# Reshaping a Minibinder's Interface with a Hemerythrin-like Protein

The target is a hemerythrin-like domain-containing protein from Alphaproteobacteria: MKWDESYATGVKEIDDQHKMLFETTEVYRDVLAEGDGKTSYPGFLEFLAAYVEIHFAVEEECMLAHKCPFAGKNKAEHKQFMVAVRNEETAFQELGFEIGRVLKLLDLIENWLDSHIRRIDVHLNDCVN

The starting design is a 63-residue minibinder: SQRHVRRLLRFLRRALDVLEDIEDSTASGIIARRTRRLKRFVREAIDILEDIDDVYDRRRRRR

Computed backbone of the complex, before any changes:
Amino acid sequence: MKWDESYATGVKEIDDQHKMLFETTEVYRDVLAEGDGKTSYPGFLEFLAAYVEIHFAVEEECMLAHKCPFAGKNKAEHKQFMVAVRNEETAFQELGFEIGRVLKLLDLIENWLDSHIRRIDVHLNDCVN
Amino acid sequence: SQRHVRRLLRFLRRALDVLEDIEDSTASGIIARRTRRLKRFVREAIDILEDIDDVYDRRRRRR
Repeated sequence: MKWDESYATGVKEIDDQHKMLFETTEVYRDVLAEGDGKTSYPGFLEFLAAYVEIHFAVEEECMLAHKCPFAGKNKAEHKQFMVAVRNEETAFQELGFEIGRVLKLLDLIENWLDSHIRRIDVHLNDCVN
Repeated sequence: SQRHVRRLLRFLRRALDVLEDIEDSTASGIIARRTRRLKRFVREAIDILEDIDDVYDRRRRRR
């Protein structure tokens, strides 16, 4: 999944953080294709969980500071995404690596990013500028 | 492969740049602390991959 200008929020810090998320799944899909997916998965999942928590907090603070009208919806959608991430962390700890579950998580992340950014985050420019 | 290692290094270095920008711009102690913790994780990964990349370079020089 590649970032392009249709995802641009107009806020450089947020756009840079979104580009990193797009690249995170892209890099891990390449690791899977090379056969290193199982070994790399704990590191990928730890990075993903920590990074999205940081990014969501930055974005939410930005929206709150500028009193963006969509801040509540944005935070609610962030919570739903974090539930999916936490569910996978639990599943990995209990069941280990399973390729079908991992591929579903990657699809979920990419579909969520596409939908969430286009519906909510692209309006940041109108709020903060 | 060395190409794969170098792609991971580029990714992690970009991630570190993004995290540095977050740490520099945030007024939140919680965000700053979480960011510093993730930066340490990323730096450790970079160190490991740089050692692997060096091994590939040493093998090439012995030919």

The site lies across the target's helices, where Met20, Val27, Phe47, Tyr51, Ile54 and Val58 form a largely hydrophobic surface. Acidic target residues border it, including Glu13, Asp16, Glu23, Asp30, Glu34, Glu46, Glu53 and Glu61. The binder lays two helices against this site. All structures and binding effects here are predictions, not measurements, and may be mistaken.

## Trial 1

Binding with Val18→Met + Thr26→Leu is predicted to worsen sharply. On the binder's first helix, Met18 keeps valine's contacts with target Gln17, Met20 and Tyr51 and also reaches Asp16. In the loop, Leu26 gives up a faint touch on target Glu61. Binder Ser25 loses its hydrogen bond to target Glu13, and binder Ile31 leaves target Val58, suggesting that this end of the interface shifts.

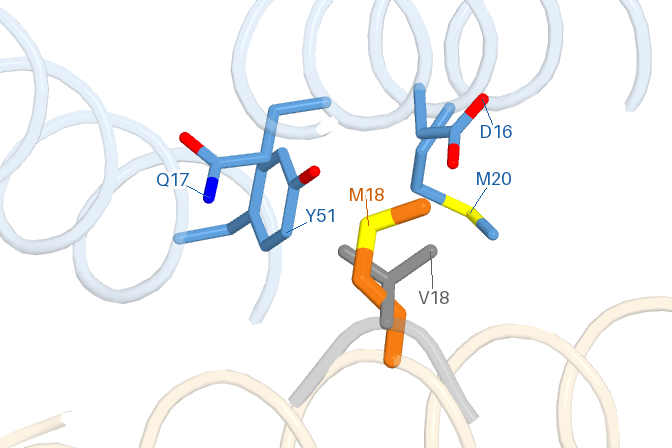
Val18→Met, with the old side chain gray, the new one orange, and target Asp16, Gln17, Met20 and Tyr51 blue. Here and below, any dashes link polar atoms that lie close in one sampled model; a bond that most other predictions lack is treated as absent in the text.

## Trial 2

If Ala15→Leu + Ile31→His is engineered into this binder, the target is expected to find it a far looser partner. Originally, binder Ala15 fits against target Met20 and Phe47, while Ile31, on the binder's second helix, covers target Ala57, Val58 and Glu61. The variant cannot be placed reliably, so its contacts are unknown. Leucine may crowd a tight space, and histidine may be too polar for its patch.

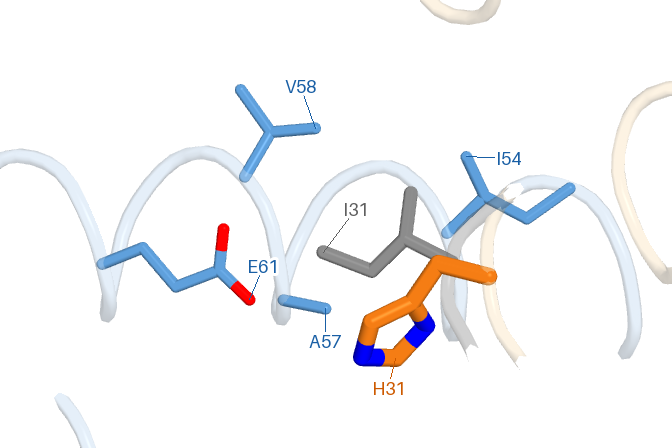
Ile31→His beside target Ile54, Ala57, Val58 and Glu61.

## Trial 3

Think of Arg14→Lys + Phe41→Trp + Ile48→Glu as a predicted upgrade to binding. On the second helix, Trp41 retains phenylalanine's packing against target Gly43, Glu46 and Phe47 and adds a hydrogen bond to Glu46, as its ring NH allows. Lys14 preserves the salt bridge to target Glu23, and binder position 48 stays off the interface. The new bond is a plausible cause, though no edit is tested alone. All three are carried forward.

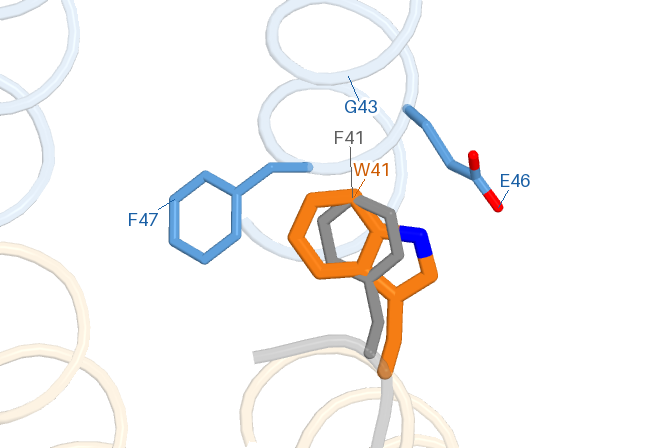
Phe41→Trp beside target Gly43, Glu46 and Phe47.

## Trial 4

Modelled binding with Arg3→Lys + Ile31→Gln worsens greatly against the best design so far. Binder position 3 makes no lasting contact before or after. Gln31 leaves target Ala57, Val58 and Glu61 to rest on Ile54 and hydrogen-bond to its backbone. That polar bond is probably a poor exchange for isoleucine's hydrophobic packing.

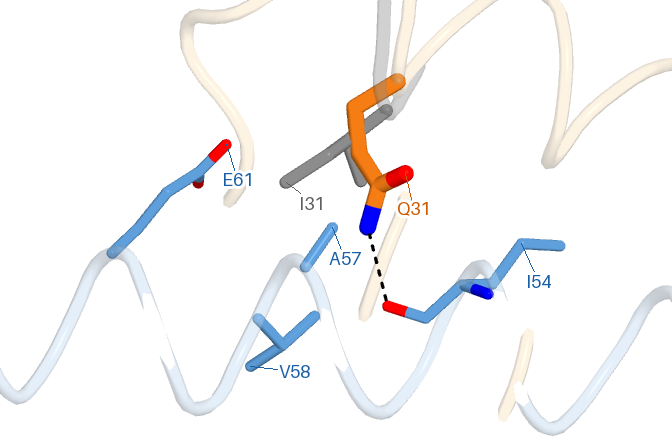
Ile31→Gln with target Ile54, Ala57, Val58 and Glu61.

## Trial 5

With Arg7→Leu + Asp57→Glu built in, the target is predicted to find the binder an essentially unchanged partner. On the first helix, Leu7 trades arginine's salt bridge with target Asp30 for packing on Val27, which may compensate. Binder position 57 remains out of contact, while binder His4 moves from target Val31 to Asp36. Neither edit is kept.

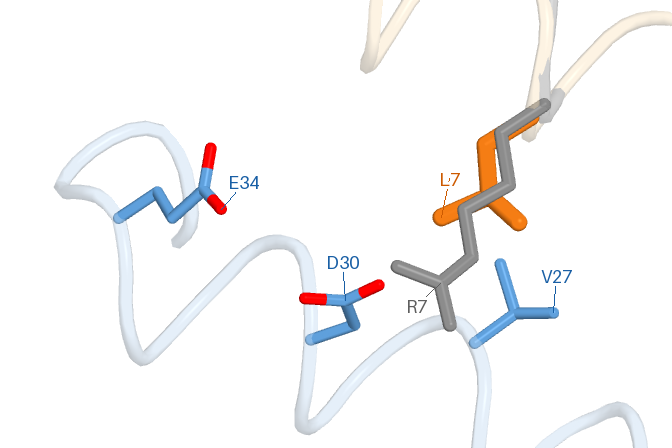
Arg7→Leu near target Val27, Asp30 and Glu34.

## Trial 6

Think of Arg7→Asn + Ile31→Lys as a large downgrade to computed binding. The edits remove the charge that pairs with target Asp30 and put a charge where isoleucine covers target Ala57 and Val58. No trustworthy bound arrangement emerges. Lysine might seem a match for target Glu61, but the hydrophobic part of that patch may matter more.

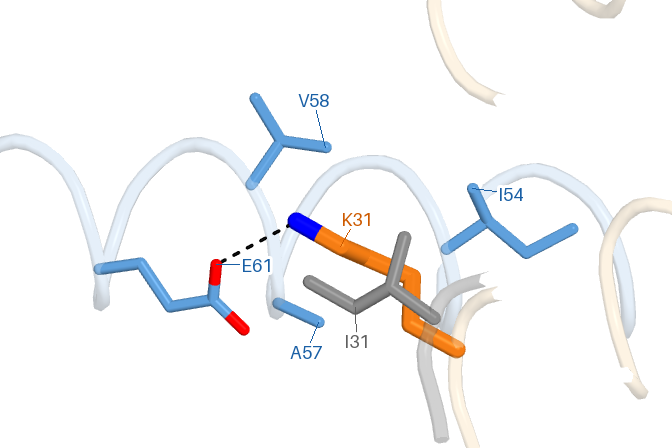
Ile31→Lys near target Ile54, Ala57, Val58 and Glu61.

## Trial 7

Binding with Lys14→Leu + Ser28→Thr + Leu38→Tyr is predicted to fall steeply. Beforehand, binder Lys14 pairs with target Glu23, loop residue Ser28 grazes target Glu61, and Leu38 on the second helix nestles among target Phe47, Ala50, Tyr51 and Ile54. The variant's placement is too uncertain to read contacts from. Tyrosine may be too bulky for leucine's niche, though the other edits could contribute.

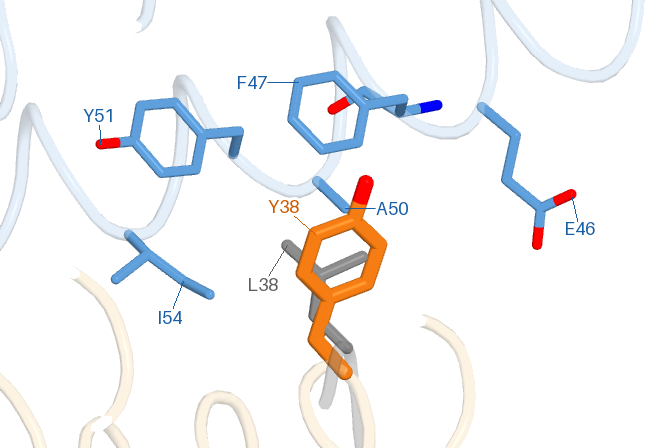
Leu38→Tyr with target Glu46, Phe47, Ala50, Tyr51 and Ile54.

## Trial 8

If Ser28→Ala + Arg34→Leu is introduced, the target is expected to find the binder a looser partner. Ala28 loses the loop's light touch on target Glu61. On the second helix, Leu34 lies against target Glu53 and Ile54, just as arginine does. Packing therefore explains little, but removing a positive charge beside target Glu53 may be costly.

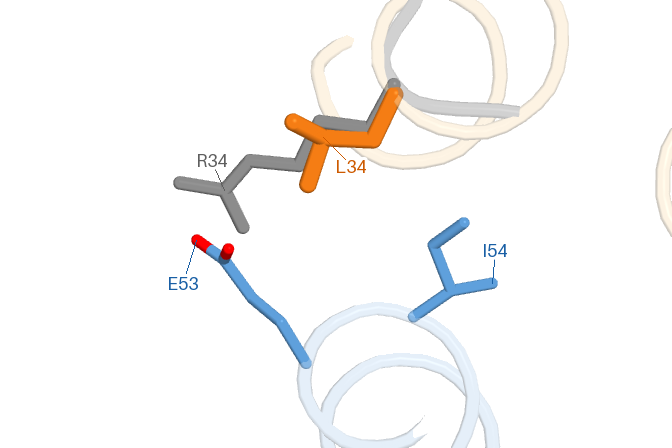
Arg34→Leu beside target Glu53 and Ile54.

## Trial 9

Think of Arg7→Phe + Lys14→Glu + Asp21→Glu as roughly neutral for predicted binding. Phe7 rests on target Val27 and Asp30 without arginine's salt bridge, and Glu14 turns attraction to target Glu23 into a meeting of like charges. Farther along the first helix, Glu21 escapes aspartate's closeness to target Asp16 and just brushes Glu13. Gains and losses may cancel, or these charges may count for little. The edits are set aside.

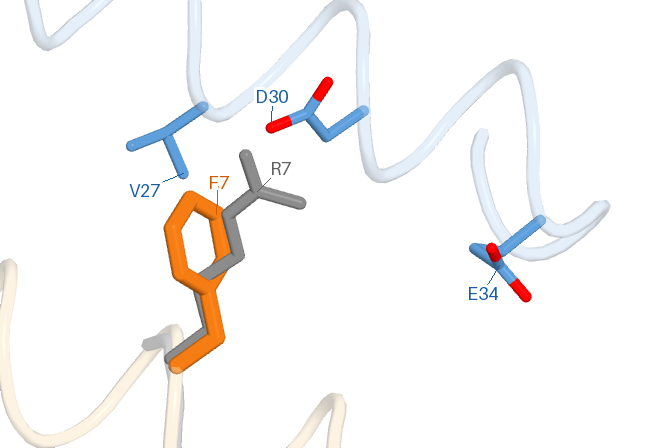
Arg7→Phe with target Val27, Asp30 and Glu34.

## Trial 10

Computed binding with Leu8→Met + Phe11→Leu + Ile22→Leu worsens. All three sit on the first helix, where position 8 only skims the target in either form. Leu11 keeps target Met20, Glu23, Thr24 and Val27 but no longer reaches Phe47. Leu22 exchanges target Gln17 and Ile54 for Val58, and binder Val18 also loses target Gln17. Reduced packing around either position 11 or 22 could be responsible.

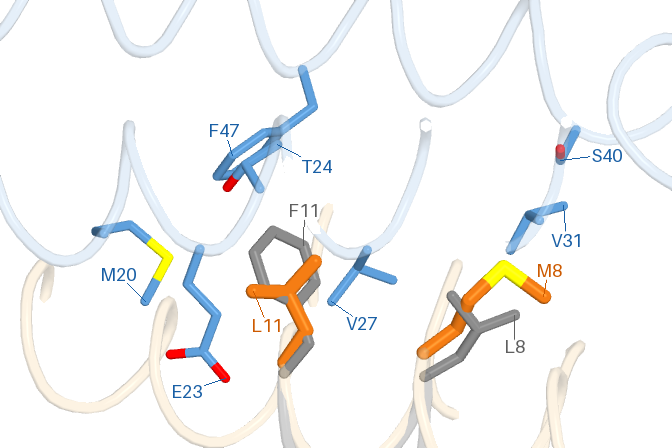
Phe11→Leu + Leu8→Met with target Met20, Glu23, Thr24, Val27, Val31, Ser40 and Phe47.

## Trial 11

Engineering in Asp21→Leu + Ile31→Asp + Leu38→Phe is predicted to give the target a much looser partner. Leu21 removes a negative charge near target Asp16, and Phe38 keeps leucine's neighbours, although binder Val42 loses target Phe47. Asp31 abandons isoleucine's packing and brings a like charge close to target Glu61. It is the likeliest cause, but the larger ring at binder position 38 may add strain.

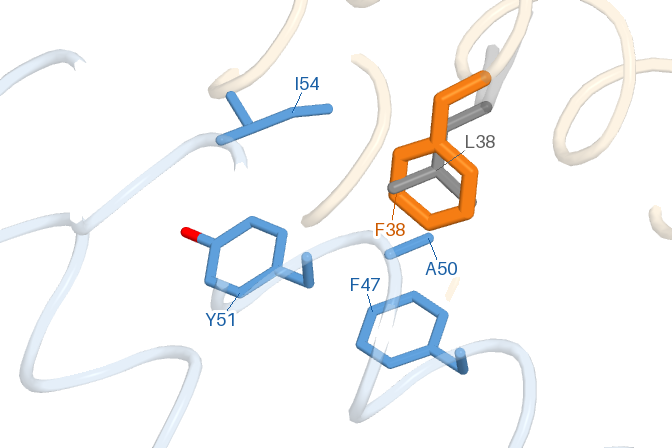
Leu38→Phe among target Phe47, Ala50, Tyr51 and Ile54.

## Trial 12

Think of Arg7→Thr + Ile22→Val + Ser28→Gln as a downgrade to modelled binding. Thr7 loses the salt bridge to target Asp30, and Gln28 loses the slight contact with target Glu61. Val22, a carbon smaller than isoleucine, now only grazes target Gln17 and Ile54, along with Glu13 and Val58. Each edit thins the interface, so the cost may be shared.

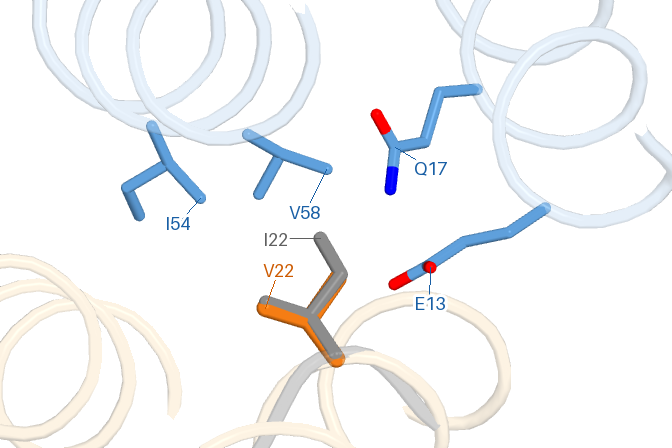
Ile22→Val near target Glu13, Gln17, Ile54 and Val58.

## Trial 13

Binding with His4→Ala + Arg34→Lys is predicted to improve. Near the start of the first helix, His4 leans on target Val31, whereas Ala4 sits against target Glu34 and Asp36. Binder Ser1 gains hydrogen bonds to those acids, perhaps because the smaller residue lets the chain end approach. Lys34 stays on target Ile54 and turns packing against Glu53 into a salt bridge. Either edit could supply the gain, which comes despite binder Val18 losing target Gln17. Both are carried forward.

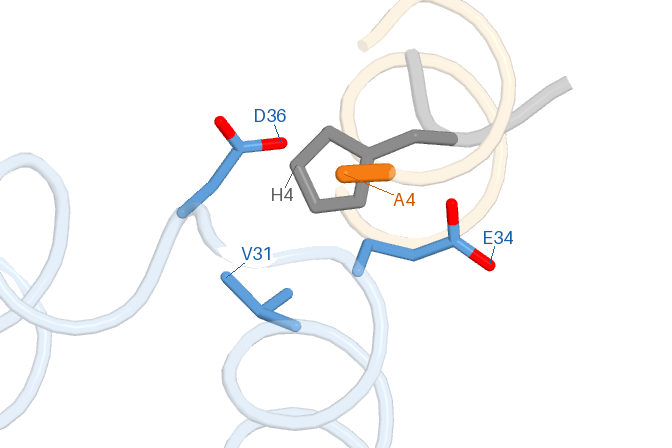
His4→Ala beside target Val31, Glu34 and Asp36.

## Trial 14

If Arg7→Glu + Val18→Ile + Ile31→Leu goes into the best design so far, the target is expected to find it a looser partner. Binder Arg7 by now bridges to target Glu23 and Asp30, whereas Glu7 faces Asp30 with a like charge. Ile18 keeps target Tyr51 but swaps Met20 for Asp16. Leu31 keeps target Ala57 but trades Val58 and Glu61 for Ile54. Repulsion and altered side-chain shape may both contribute.

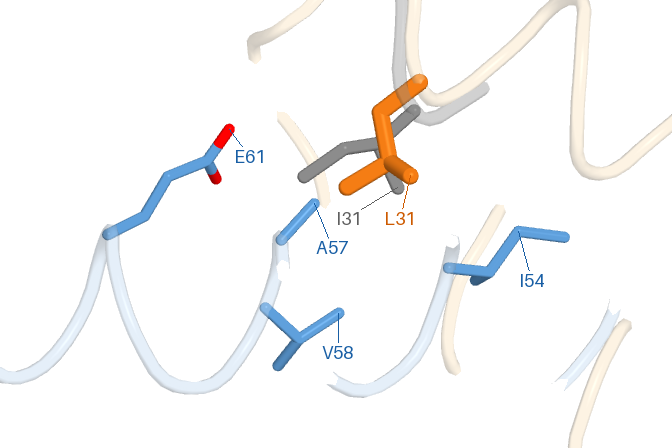
Ile31→Leu with target Ile54, Ala57, Val58 and Glu61.

## Trial 15

Think of Phe11→Leu + Thr35→Ala + Ala45→Thr as about neutral for computed binding. Leu11 again loses target Phe47, while binder Ala4, Lys14 and Val18 pick up packing that may offset this. On the second helix, position 35 still only skims target Ile54, and position 45 stays clear. This suggests that Leu11 alone does not explain trial 10. The edits are not retained.

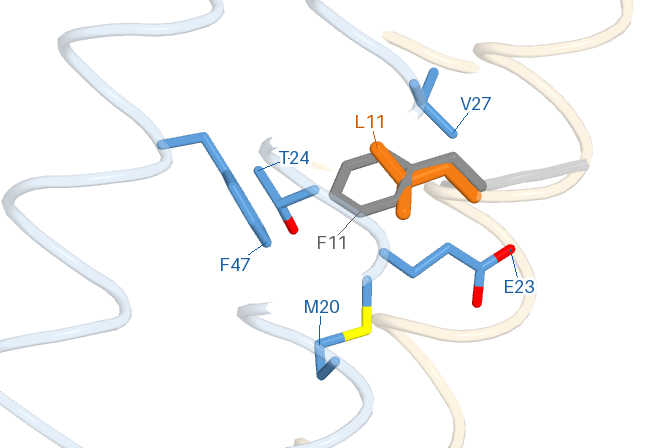
Phe11→Leu among target Met20, Glu23, Thr24, Val27 and Phe47.

## Trial 16

Predicted binding with Lys14→Tyr + Trp41→Leu roughly holds. Tyr14 replaces the salt bridge to target Glu23 with packing on Met20 and Glu23. Leu41 still touches target Glu46 but loses the hydrogen bond and the contacts with Gly43 and Phe47. The ring gained on one helix may balance the ring lost on the other. The best design so far stands.

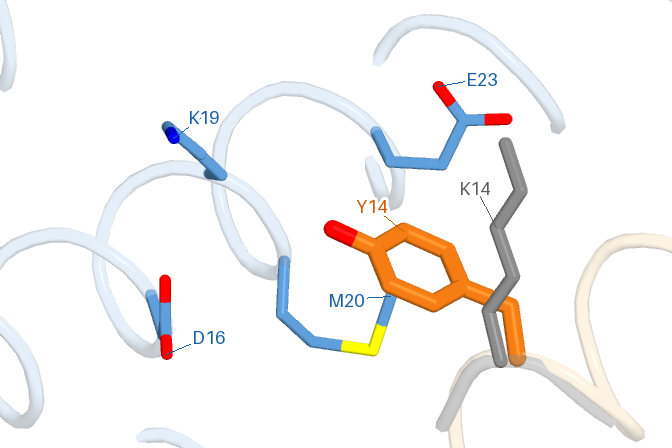
Lys14→Tyr near target Asp16, Lys19, Met20 and Glu23.

## Trial 17

With Arg3→Ile + Leu38→Met + Trp41→His in place, the target is predicted to find the binder a looser partner. Binder Arg3 has a salt bridge to target Glu34 at this stage, and Ile3 hardly reaches that residue. Met38 keeps leucine's contacts, while His41 loses all steady contact with target Gly43, Glu46 and Phe47. The losses at binder positions 3 and 41 offer the likeliest explanation.

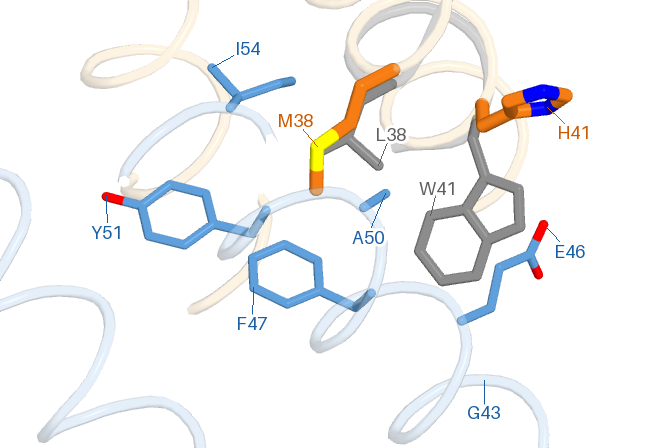
Leu38→Met + Trp41→His with target Gly43, Glu46, Phe47, Ala50, Tyr51 and Ile54.

## Trial 18

Think of Phe11→Leu + Ser25→Gly as leaving modelled binding about the same. Leu11 once more falls short of target Phe47, and Gly25, at the end of the first helix, drops the hydrogen bond to target Glu13. Binder Arg7, Lys14 and Val18 gain packing. The lost contacts seem modest or replaceable, and neither edit is kept.

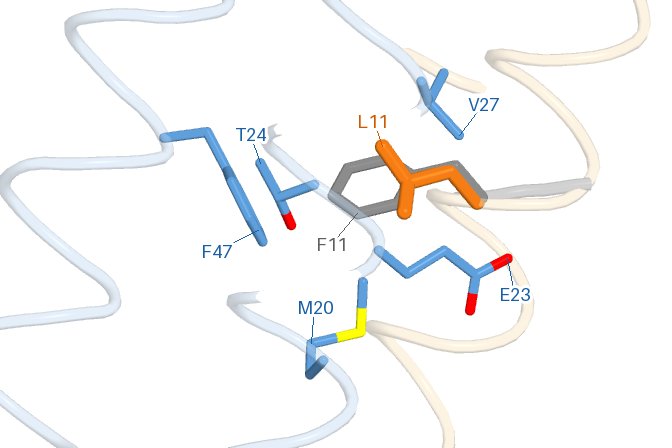
Phe11→Leu beside target Met20, Glu23, Thr24, Val27 and Phe47.

## What the target wants

The best design overall comes from trial 13 and is predicted to bind far better than the start. It carries His4→Ala + Arg14→Lys + Arg34→Lys + Phe41→Trp + Ile48→Glu.

Its sequence is: SQRAVRRLLRFLRKALDVLEDIEDSTASGIIARKTRRLKRWVREAIDELEDIDDVYDRRRRRR

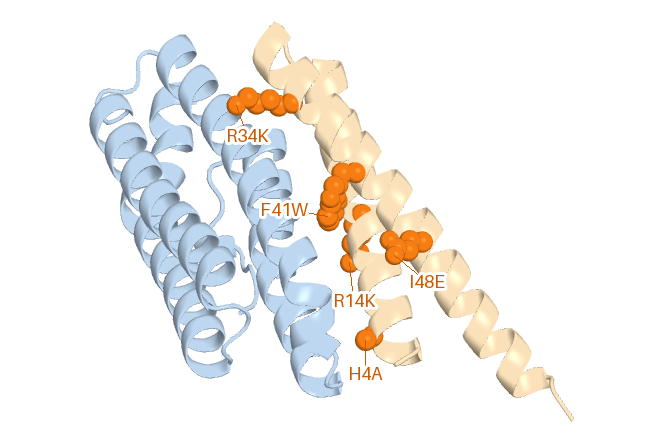
The final complex, with the target pale blue, the binder pale orange, and side chains that differ from the start as orange spheres.

The predictions favor a closely fitted hydrophobic centre. The clearest case is binder Ile31 on target Ala57 and Val58: every variant with a polar or charged residue there fares far worse, and even the one with leucine fares worse. They also favor keeping binder Ala15, Val18, Ile22 and Leu38 over target Met20, Phe47, Tyr51 and Ile54, although every replacement comes with other edits.

Around that centre, the predictions favor partners for the target's acids: Lys34 for target Glu53, Trp41 with its broad ring and hydrogen bond for target Glu46, and a small Ala4, alongside Ser1 and Arg3, near target Glu34 and Asp36. Other binder positions appear more forgiving. Position 11 accepts phenylalanine or leucine, position 7 accepts arginine or a sizeable hydrophobic residue, and position 14 tolerates varied chemistry in the combinations tried.

The predictions argue against polarity at binder position 31, extra bulk at 15, 18 or 38, reshaping or shortening 22, and giving up the positive charge at 34.